# Shaping a minibinder against nitrite reductase

Our target is nitrite reductase [NAD(P)H] from Planctomycetota, and the sequence we are using may be a single domain of the enzyme. The site is a patch of loops and neighbouring helices, and facing it is a helical minibinder of 87 residues.

Here is the target: MNDDQPICLCFGVAKRKVIQFIRTEHPKTASQLSECFGAGTGCGWCRPYLEQLWKSETPESEALPDADQYALDRQNYRDEK

And here is the starting binder: SKFWSKAYRKLGKVIIKFLKSKIKNSKSKKDAKRLKKKIKSVKDMVKHITSHPEYLSKMTYSDHVNALKNILSLWGASPSDADTILN

Predicted starting complex, target first:
Amino acid sequence: MNDDQPICLCFGVAKRKVIQFIRTEHPKTASQLSECFGAGTGCGWCRPYLEQLWKSETPESEALPDADQYALDRQNYRDEK
Amino acid sequence: SKFWSKAYRKLGKVIIKFLKSKIKNSKSKKDAKRLKKKIKSVKDMVKHITSHPEYLSKMTYSDHVNALKNILSLWGASPSDADTILN
């Protein structure tokens, strides 16, 4: 996943925006990432990946799925709900 | 979707009214400054969400209801206000 690709597919919140929020606001919980344009508040698919970024000392280096695979897996997640 | 864009703008108004009430009752300049920063964040969020209707149209009704409730709770407002927003 490139930095400009959305990690939150509900609101179109780019990975770069979440990383920037982590570096500037220093959220104390993963759920506070939702102050970043509502990320994670909708379908819930991106919450584990938001937590992965929040836990990391180097979120820029975190391995996230390819953007096409990420969108496909989200569709499968929503179909199984 | 025009319906959901209106809903998120109304969500913003509800949260901002709540935060302004907290500022009015604030006993410290530091706390008031923190709350004013939260108001700016709410305005930026609503602007972002309503500027991308292509993403909103792909959310289910349940996704929207979850988002309204979660966002209300995030800023300390009541998640039951989601019902008021949708009526």

Every structure and binding effect I describe comes from computation, and none has been measured at the bench.

On the target, one loop carries Cys10, Phe11 and Gly12. A helix presents Ser34 and Glu35, then gives way to a loop with Phe37, Thr41, Gly42 and Cys43. Glu25 and Arg78 add charges from helical segments. We compare each variant with the best design up to that point, which I call the parent, and we keep its swaps only if it does better.

## Around target Phe11 and Arg78

We begin with Tyr8Trp/Met59Leu, and predicted affinity falls sharply. Binder Tyr8, in helix 1, rests against target Phe11, while binder Met59, in a loop, lies against Cys10 and Phe11. The replacements keep those partners, but binder Leu56 loses target Phe11, binder Asp63 loses Cys43, and binder Leu74 loses Ser34. A bulkier ring or a branched side chain may change how the binder sits, though we cannot separate the two.

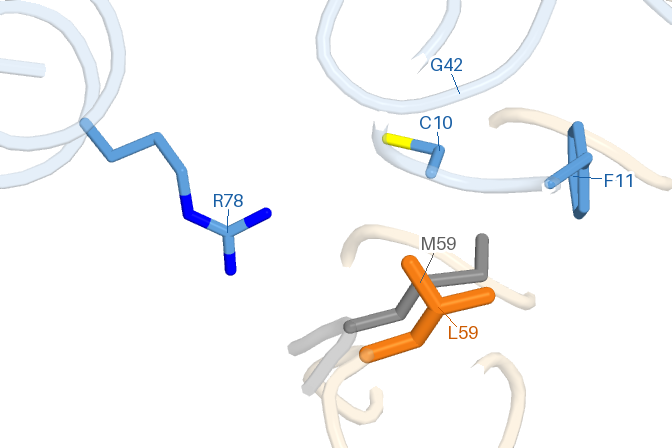
Met59Leu beside target Cys10, Phe11, Gly42 and Arg78, with the old side chain in gray, the new one in orange and target residues in blue. Each close-up shows one of several predicted models, with close polar atoms joined by dashes; the discussion ignores those that don't recur across predictions.

From what the model says, Tyr8Trp/Asp63Gly likely weakens binding a great deal. In the parent, Tyr8 meets target Phe11, and Asp63, in helix 4, touches target Cys43 and forms a salt bridge with Arg78. The variant cannot be placed reliably, so we have no new contacts to inspect. Glycine removes the charge and tends to loosen helices, but the tryptophan could also be responsible.

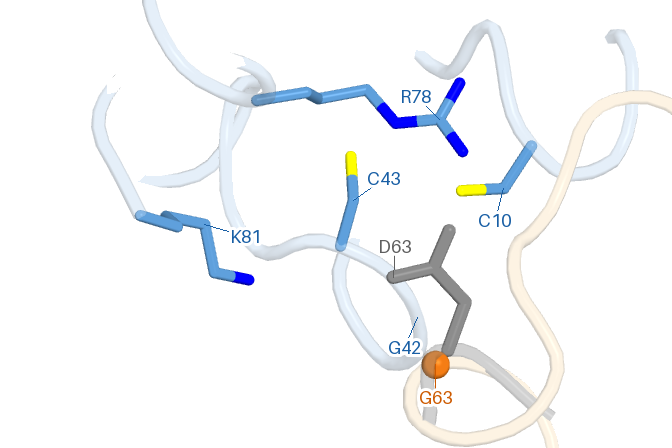
Asp63Gly, with the variant laid onto the parent's pose, near target Gly42, Cys43 and Arg78.

## Helix 2 beside target Glu35 and Phe37

Now take Asp44Ser, which is expected to bind more weakly than the parent. Binder position 44, in helix 2, only grazes target Phe37, whether it holds aspartate or serine. The contacts do not explain this loss.

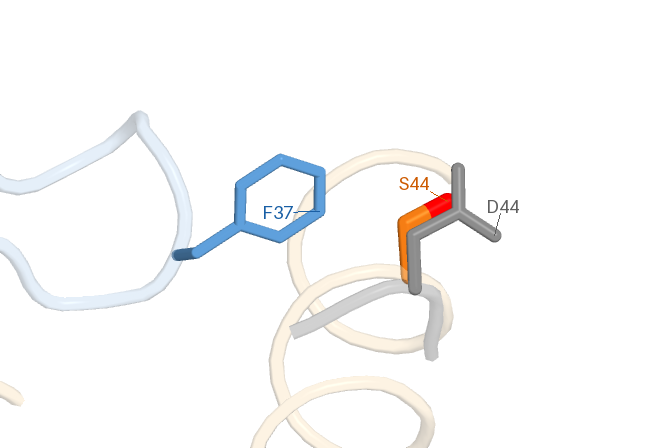
Asp44Ser next to target Phe37.

With Lys38Ser/Asp44Met, computed affinity stays about level. Serine at binder position 38 gives up the salt bridge to target Glu35, while methionine at 44 settles against target Phe37, which the aspartate hardly reached. A new hydrophobic contact may be paying for a lost charge pair, or both may matter little. We keep neither swap.

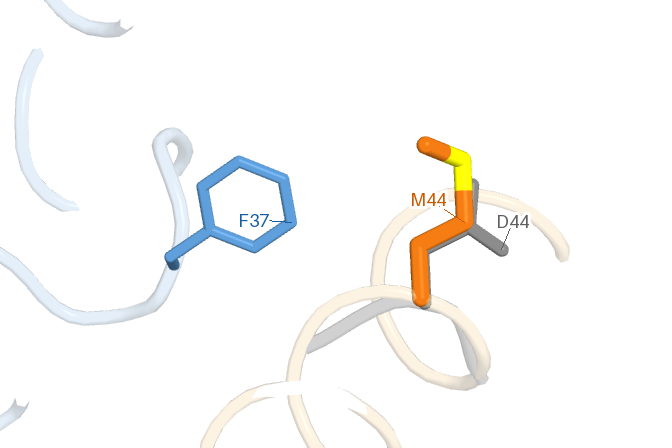
Asp44Met next to target Phe37.

## Helices 1 and 4 and the target loops

The model suggests that Asn66Ile/Trp75Asn, both in helix 4, greatly diminishes binding. Either side chain at binder position 66 only skims target Thr41 and Gly42. At 75, tryptophan leans on target Glu35, whereas the small, polar asparagine finds no lasting partner.

Elsewhere, binder Ala67 loses its packing and its backbone hydrogen bond with target Thr41, and binder Leu74 leaves Ser34. Binder Ser41 gains a hydrogen bond to the target's Glu35 backbone, and binder Met45 reaches Gly38, apparently without making up the difference. Losing the ring could unseat helix 4, but this pair does not isolate that effect.

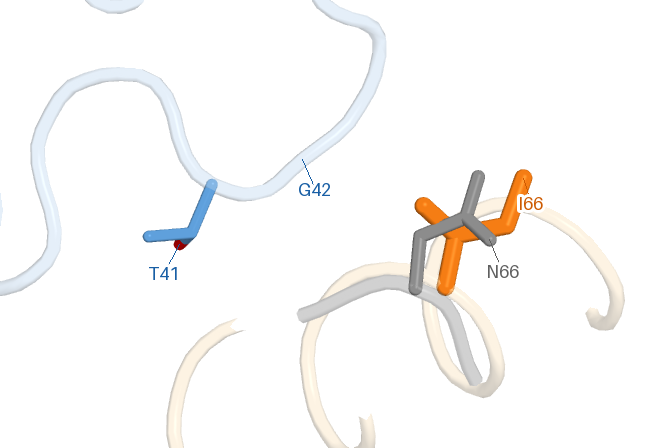
Asn66Ile beside target Thr41 and Gly42.

Consider Tyr8Lys: this binder is predicted to hold far more weakly than the parent. The tyrosine's ring contact with target Phe11 is exchanged for a flexible, charged side chain, and no dependable bound arrangement emerges. Since this is a single swap, position 8 itself matters. My inference is that lysine is a poor neighbour for the hydrophobic residues gathered around Phe11.

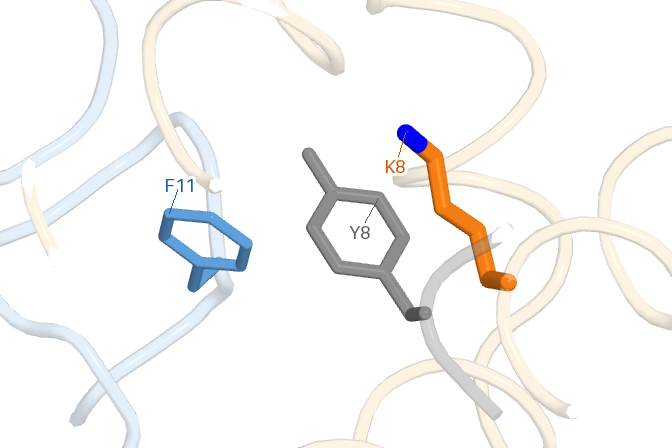
Tyr8Lys beside target Phe11.

For Ala67Ser, modelled affinity goes down. Binder Ala67 fits against target Phe11 and Thr41, and its backbone hydrogen-bonds to the backbone of that threonine. Serine preserves all of this and even adds a hydrogen bond to the same residue. Why the loss, then? Perhaps taking a hydroxyl out of water and into this snug spot costs more than the bond repays.

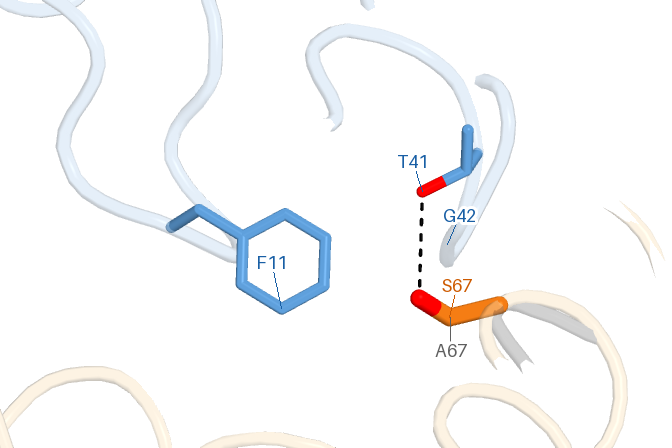
Ala67Ser among target Phe11, Thr41 and Gly42.

Going by the model, Phe18Lys likely reduces binding. Neither residue at this helix 1 position keeps in touch with the target, yet the salt bridge from binder Lys38 to target Glu35 disappears. The effect looks indirect: the phenylalanine may support the binder's own fold. Our parent is still the starting design.

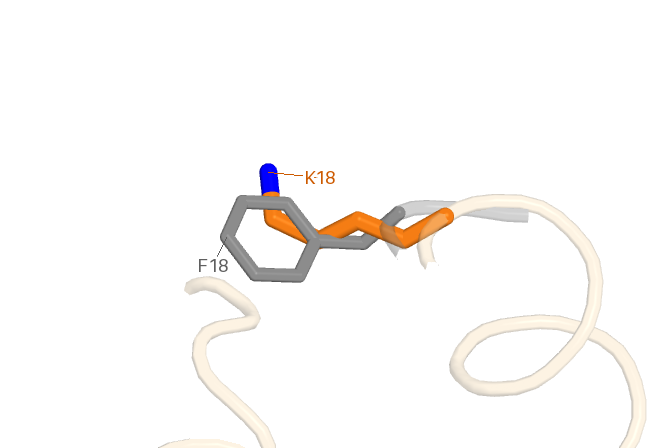
Phe18Lys on the binder, with no target residue close enough to be drawn.

## Toward target Gly42 and the Phe11 backbone

We turn to Asp63Glu, which is computed to bind more strongly than the parent. Glutamate keeps the salt bridge to target Arg78 and the contact with Cys43, and it also reaches Gly42. Binder Tyr55 picks up target Cys10 as well. The extra methylene plausibly lets the side chain lie along the loop while delivering the same charge to the arginine. This variant becomes the parent.

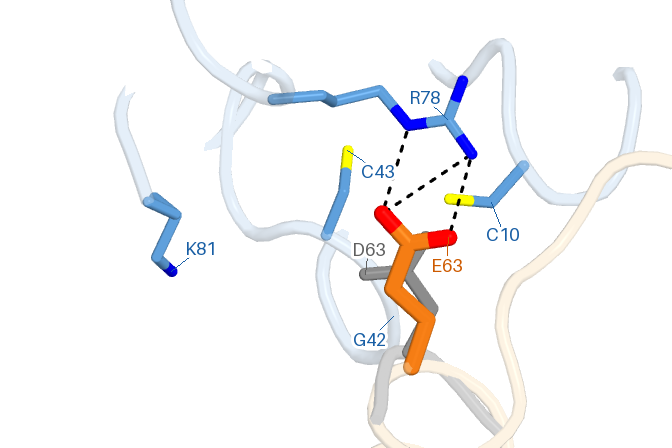
Asp63Glu near target Cys10, Gly42, Cys43 and Arg78.

Next is His52Gln, and predicted affinity rises. The histidine, in a binder loop, has no persistent contact with the target, but glutamine makes a hydrogen bond to the backbone of target Phe11. Its flexible amide can probably find a geometry that the histidine ring cannot. We carry His52Gln forward along with Asp63Glu.

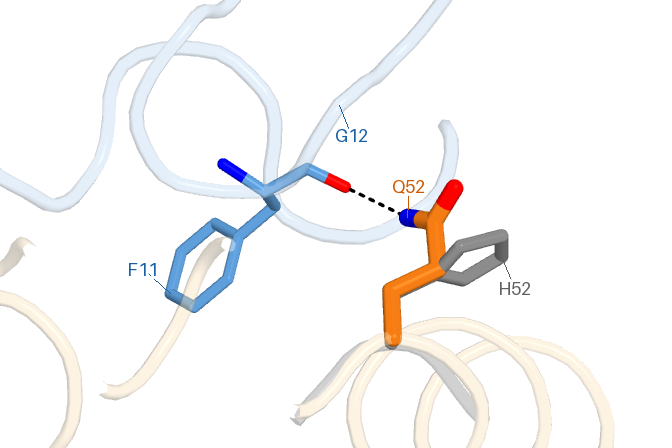
His52Gln beside target Phe11 and Gly12.

## Around target Glu35

As the model sees it, Trp75Phe likely makes little difference to binding. Phenylalanine lies against target Glu35 as tryptophan does, and binder Met45 now touches that glutamate too. The smaller ring seems sufficient for this surface, but with no clear gain, the parent stays as it is.

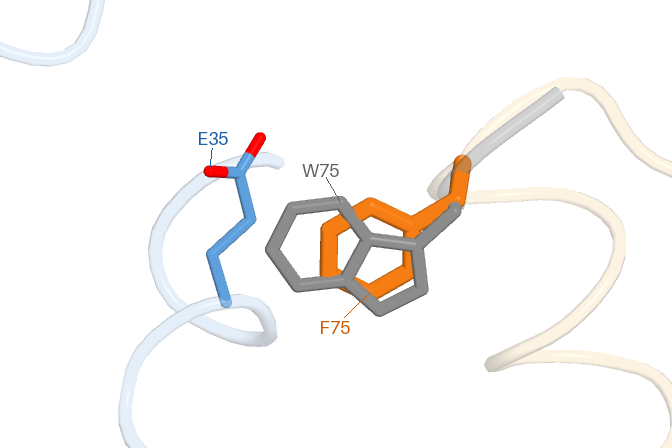
Trp75Phe beside target Glu35.

Now look at Ser41Thr/Trp75Phe, which is expected to bind more tightly than the parent. The binder's Ser41, in helix 2, has no regular target partner, whereas threonine there presses against target Glu35. Binder Phe75 and Met45 meet Glu35 as in the previous variant, and binder His48 loses a hydrogen bond that the parent makes to the target's Gly12 backbone.

Because Trp75Phe alone is about neutral, the gain points to Ser41Thr, at least with phenylalanine present. Its added methyl group may help enclose the nonpolar stem of the target's glutamate. Both swaps enter the parent.

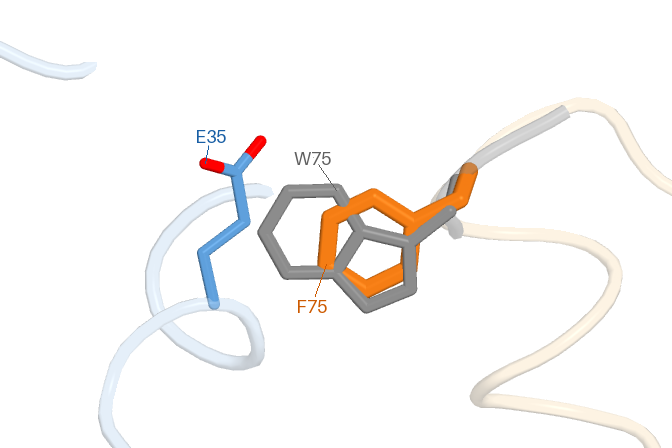
Trp75Phe, as part of Ser41Thr/Trp75Phe, beside target Glu35.

## Along the target's Cys10 and Cys43 loops

With Tyr55Leu, predicted affinity is roughly maintained. Binder Tyr55, in helix 3, spreads across target Leu9, Cys10, Phe11 and Gly12, and leucine only brushes them. Meanwhile, binder His48 recovers its hydrogen bond to the Gly12 backbone. That may compensate, or the tyrosine may contribute less than its broad footprint suggests. The parent keeps tyrosine.

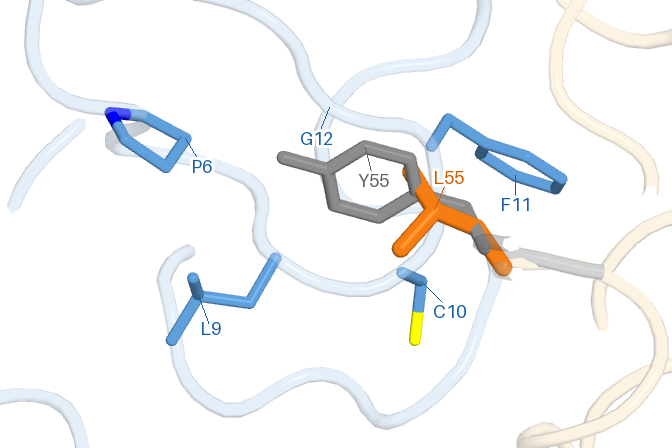
Tyr55Leu near target Pro6, Leu9, Cys10, Phe11 and Gly12.

The model indicates that Asn66Ala likely leaves binding about the same. Both residues sit at the fringe of target Thr41 and Gly42, and although binder Glu63 loses its contact with Gly42, there is no evident cost. The asparagine therefore looks dispensable, though this does not tell us whether the earlier isoleucine is harmless. We leave the swap behind.

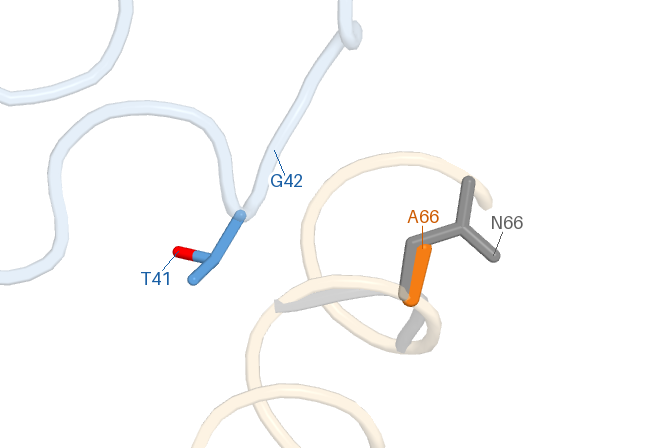
Asn66Ala beside target Thr41 and Gly42.

Then we have Glu63Asp, and this binder is computed to bind far more weakly than the parent. Aspartate still pairs with target Arg78 and touches Cys43, but it no longer reaches Gly42. So the comparison favors glutamate in both directions. Notice, though, that Asn66Ala loses the same Gly42 contact without a penalty, so that contact alone cannot explain the drop. The longer side chain may give the salt bridge a better geometry. Glu63 stays.

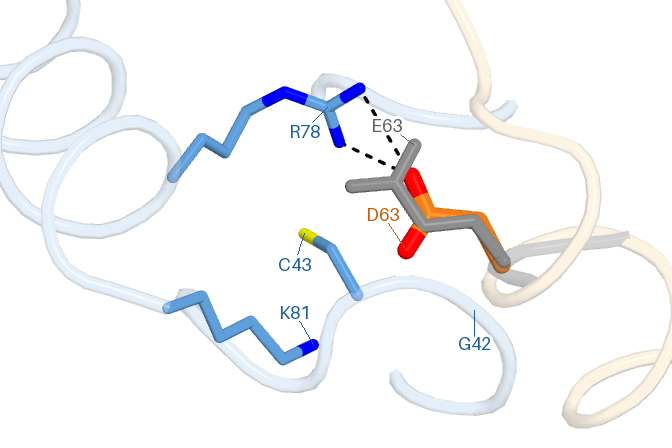
Glu63Asp near target Gly42, Cys43, Arg78 and Lys81.

For Tyr55Asn, modelled affinity holds about steady. Asparagine makes only glancing contact with the target stretch from Leu9 to Gly12 that tyrosine covers. Binder His48 regains its bond to the Gly12 backbone, while binder Gln52 loses its bond to the Phe11 backbone, so one may stand in for the other. Position 55 appears to tolerate both polar and nonpolar replacements, and the parent is unchanged.

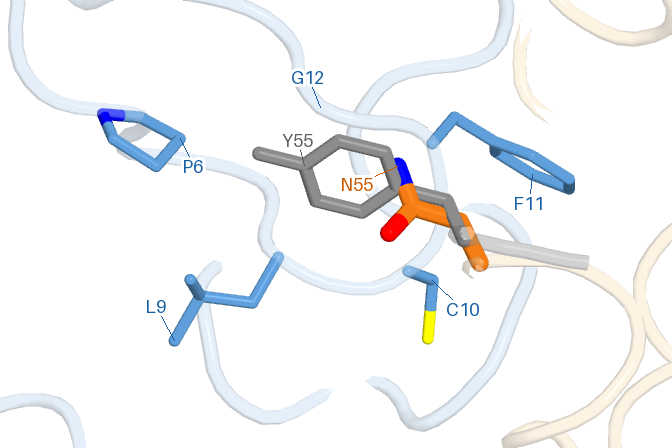
Tyr55Asn near target Pro6, Leu9, Cys10, Phe11 and Gly12.

By the model's account, Met59Ala/Ile71Val likely weakens binding severely. In the parent, Met59 covers target Cys10 and Phe11, and Ile71, in helix 4, sits against target Thr41. With both shortened, the binder's position on the target becomes uncertain. Removing that hydrophobic bulk may leave gaps against both loops, but we cannot divide the blame. Neither swap is kept.

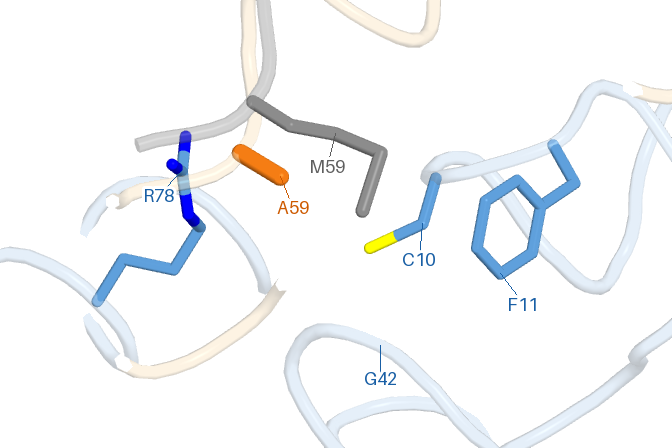
Met59Ala near target Cys10, Phe11, Gly42 and Arg78.

## The interface as a whole

The best design overall carries Ser41Thr/His52Gln/Asp63Glu/Trp75Phe. It is predicted to bind far better than the starting design, and its interface is modelled with confidence.

Here is its sequence: SKFWSKAYRKLGKVIIKFLKSKIKNSKSKKDAKRLKKKIKTVKDMVKHITSQPEYLSKMTYSEHVNALKNILSLFGASPSDADTILN

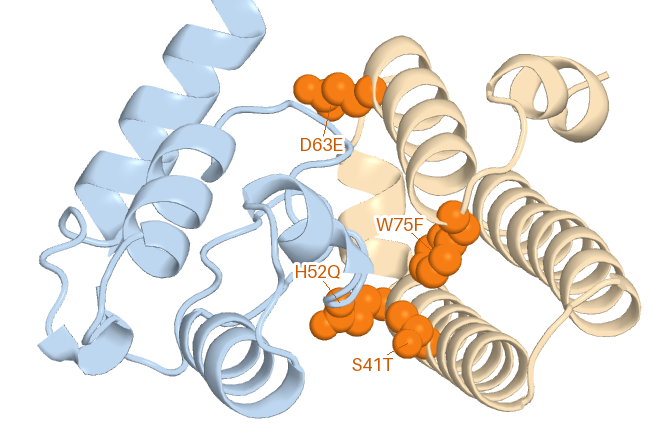
The whole final complex, with the target in pale blue, the binder in pale orange and the side chains that differ from the start as orange spheres.

So what does this target want? The predictions favor a largely hydrophobic pocket for target Phe11, built from binder Tyr8, Ile49, Leu56, Met59 and a small Ala67. Binder His48 and Gln52 supply hydrogen bonds to the backbone of that phenylalanine. At binder position 63, they favor glutamate over the shorter aspartate, facing target Cys43 and Arg78. Further along helix 4, Ala67, Asn70 and Ile71 hold target Thr41.

Around target Glu35, the favored arrangement is threonine at binder position 41, nonpolar Met45 and Leu74, and an aromatic ring at 75. Binder Lys37 and Lys38 pair with target Glu25 and Glu35, although neither lysine is tested alone. Binder positions 55 and 66 appear to leave some freedom.

As for what to avoid in the binder, the predictions argue against lysine at 8 or 18, serine at 44 or 67, and aspartate at 63. Tryptophan at 8, leucine or alanine at 59, glycine at 63, isoleucine at 66, valine at 71 and asparagine at 75 also call for caution, but the evidence against each comes only from paired swaps.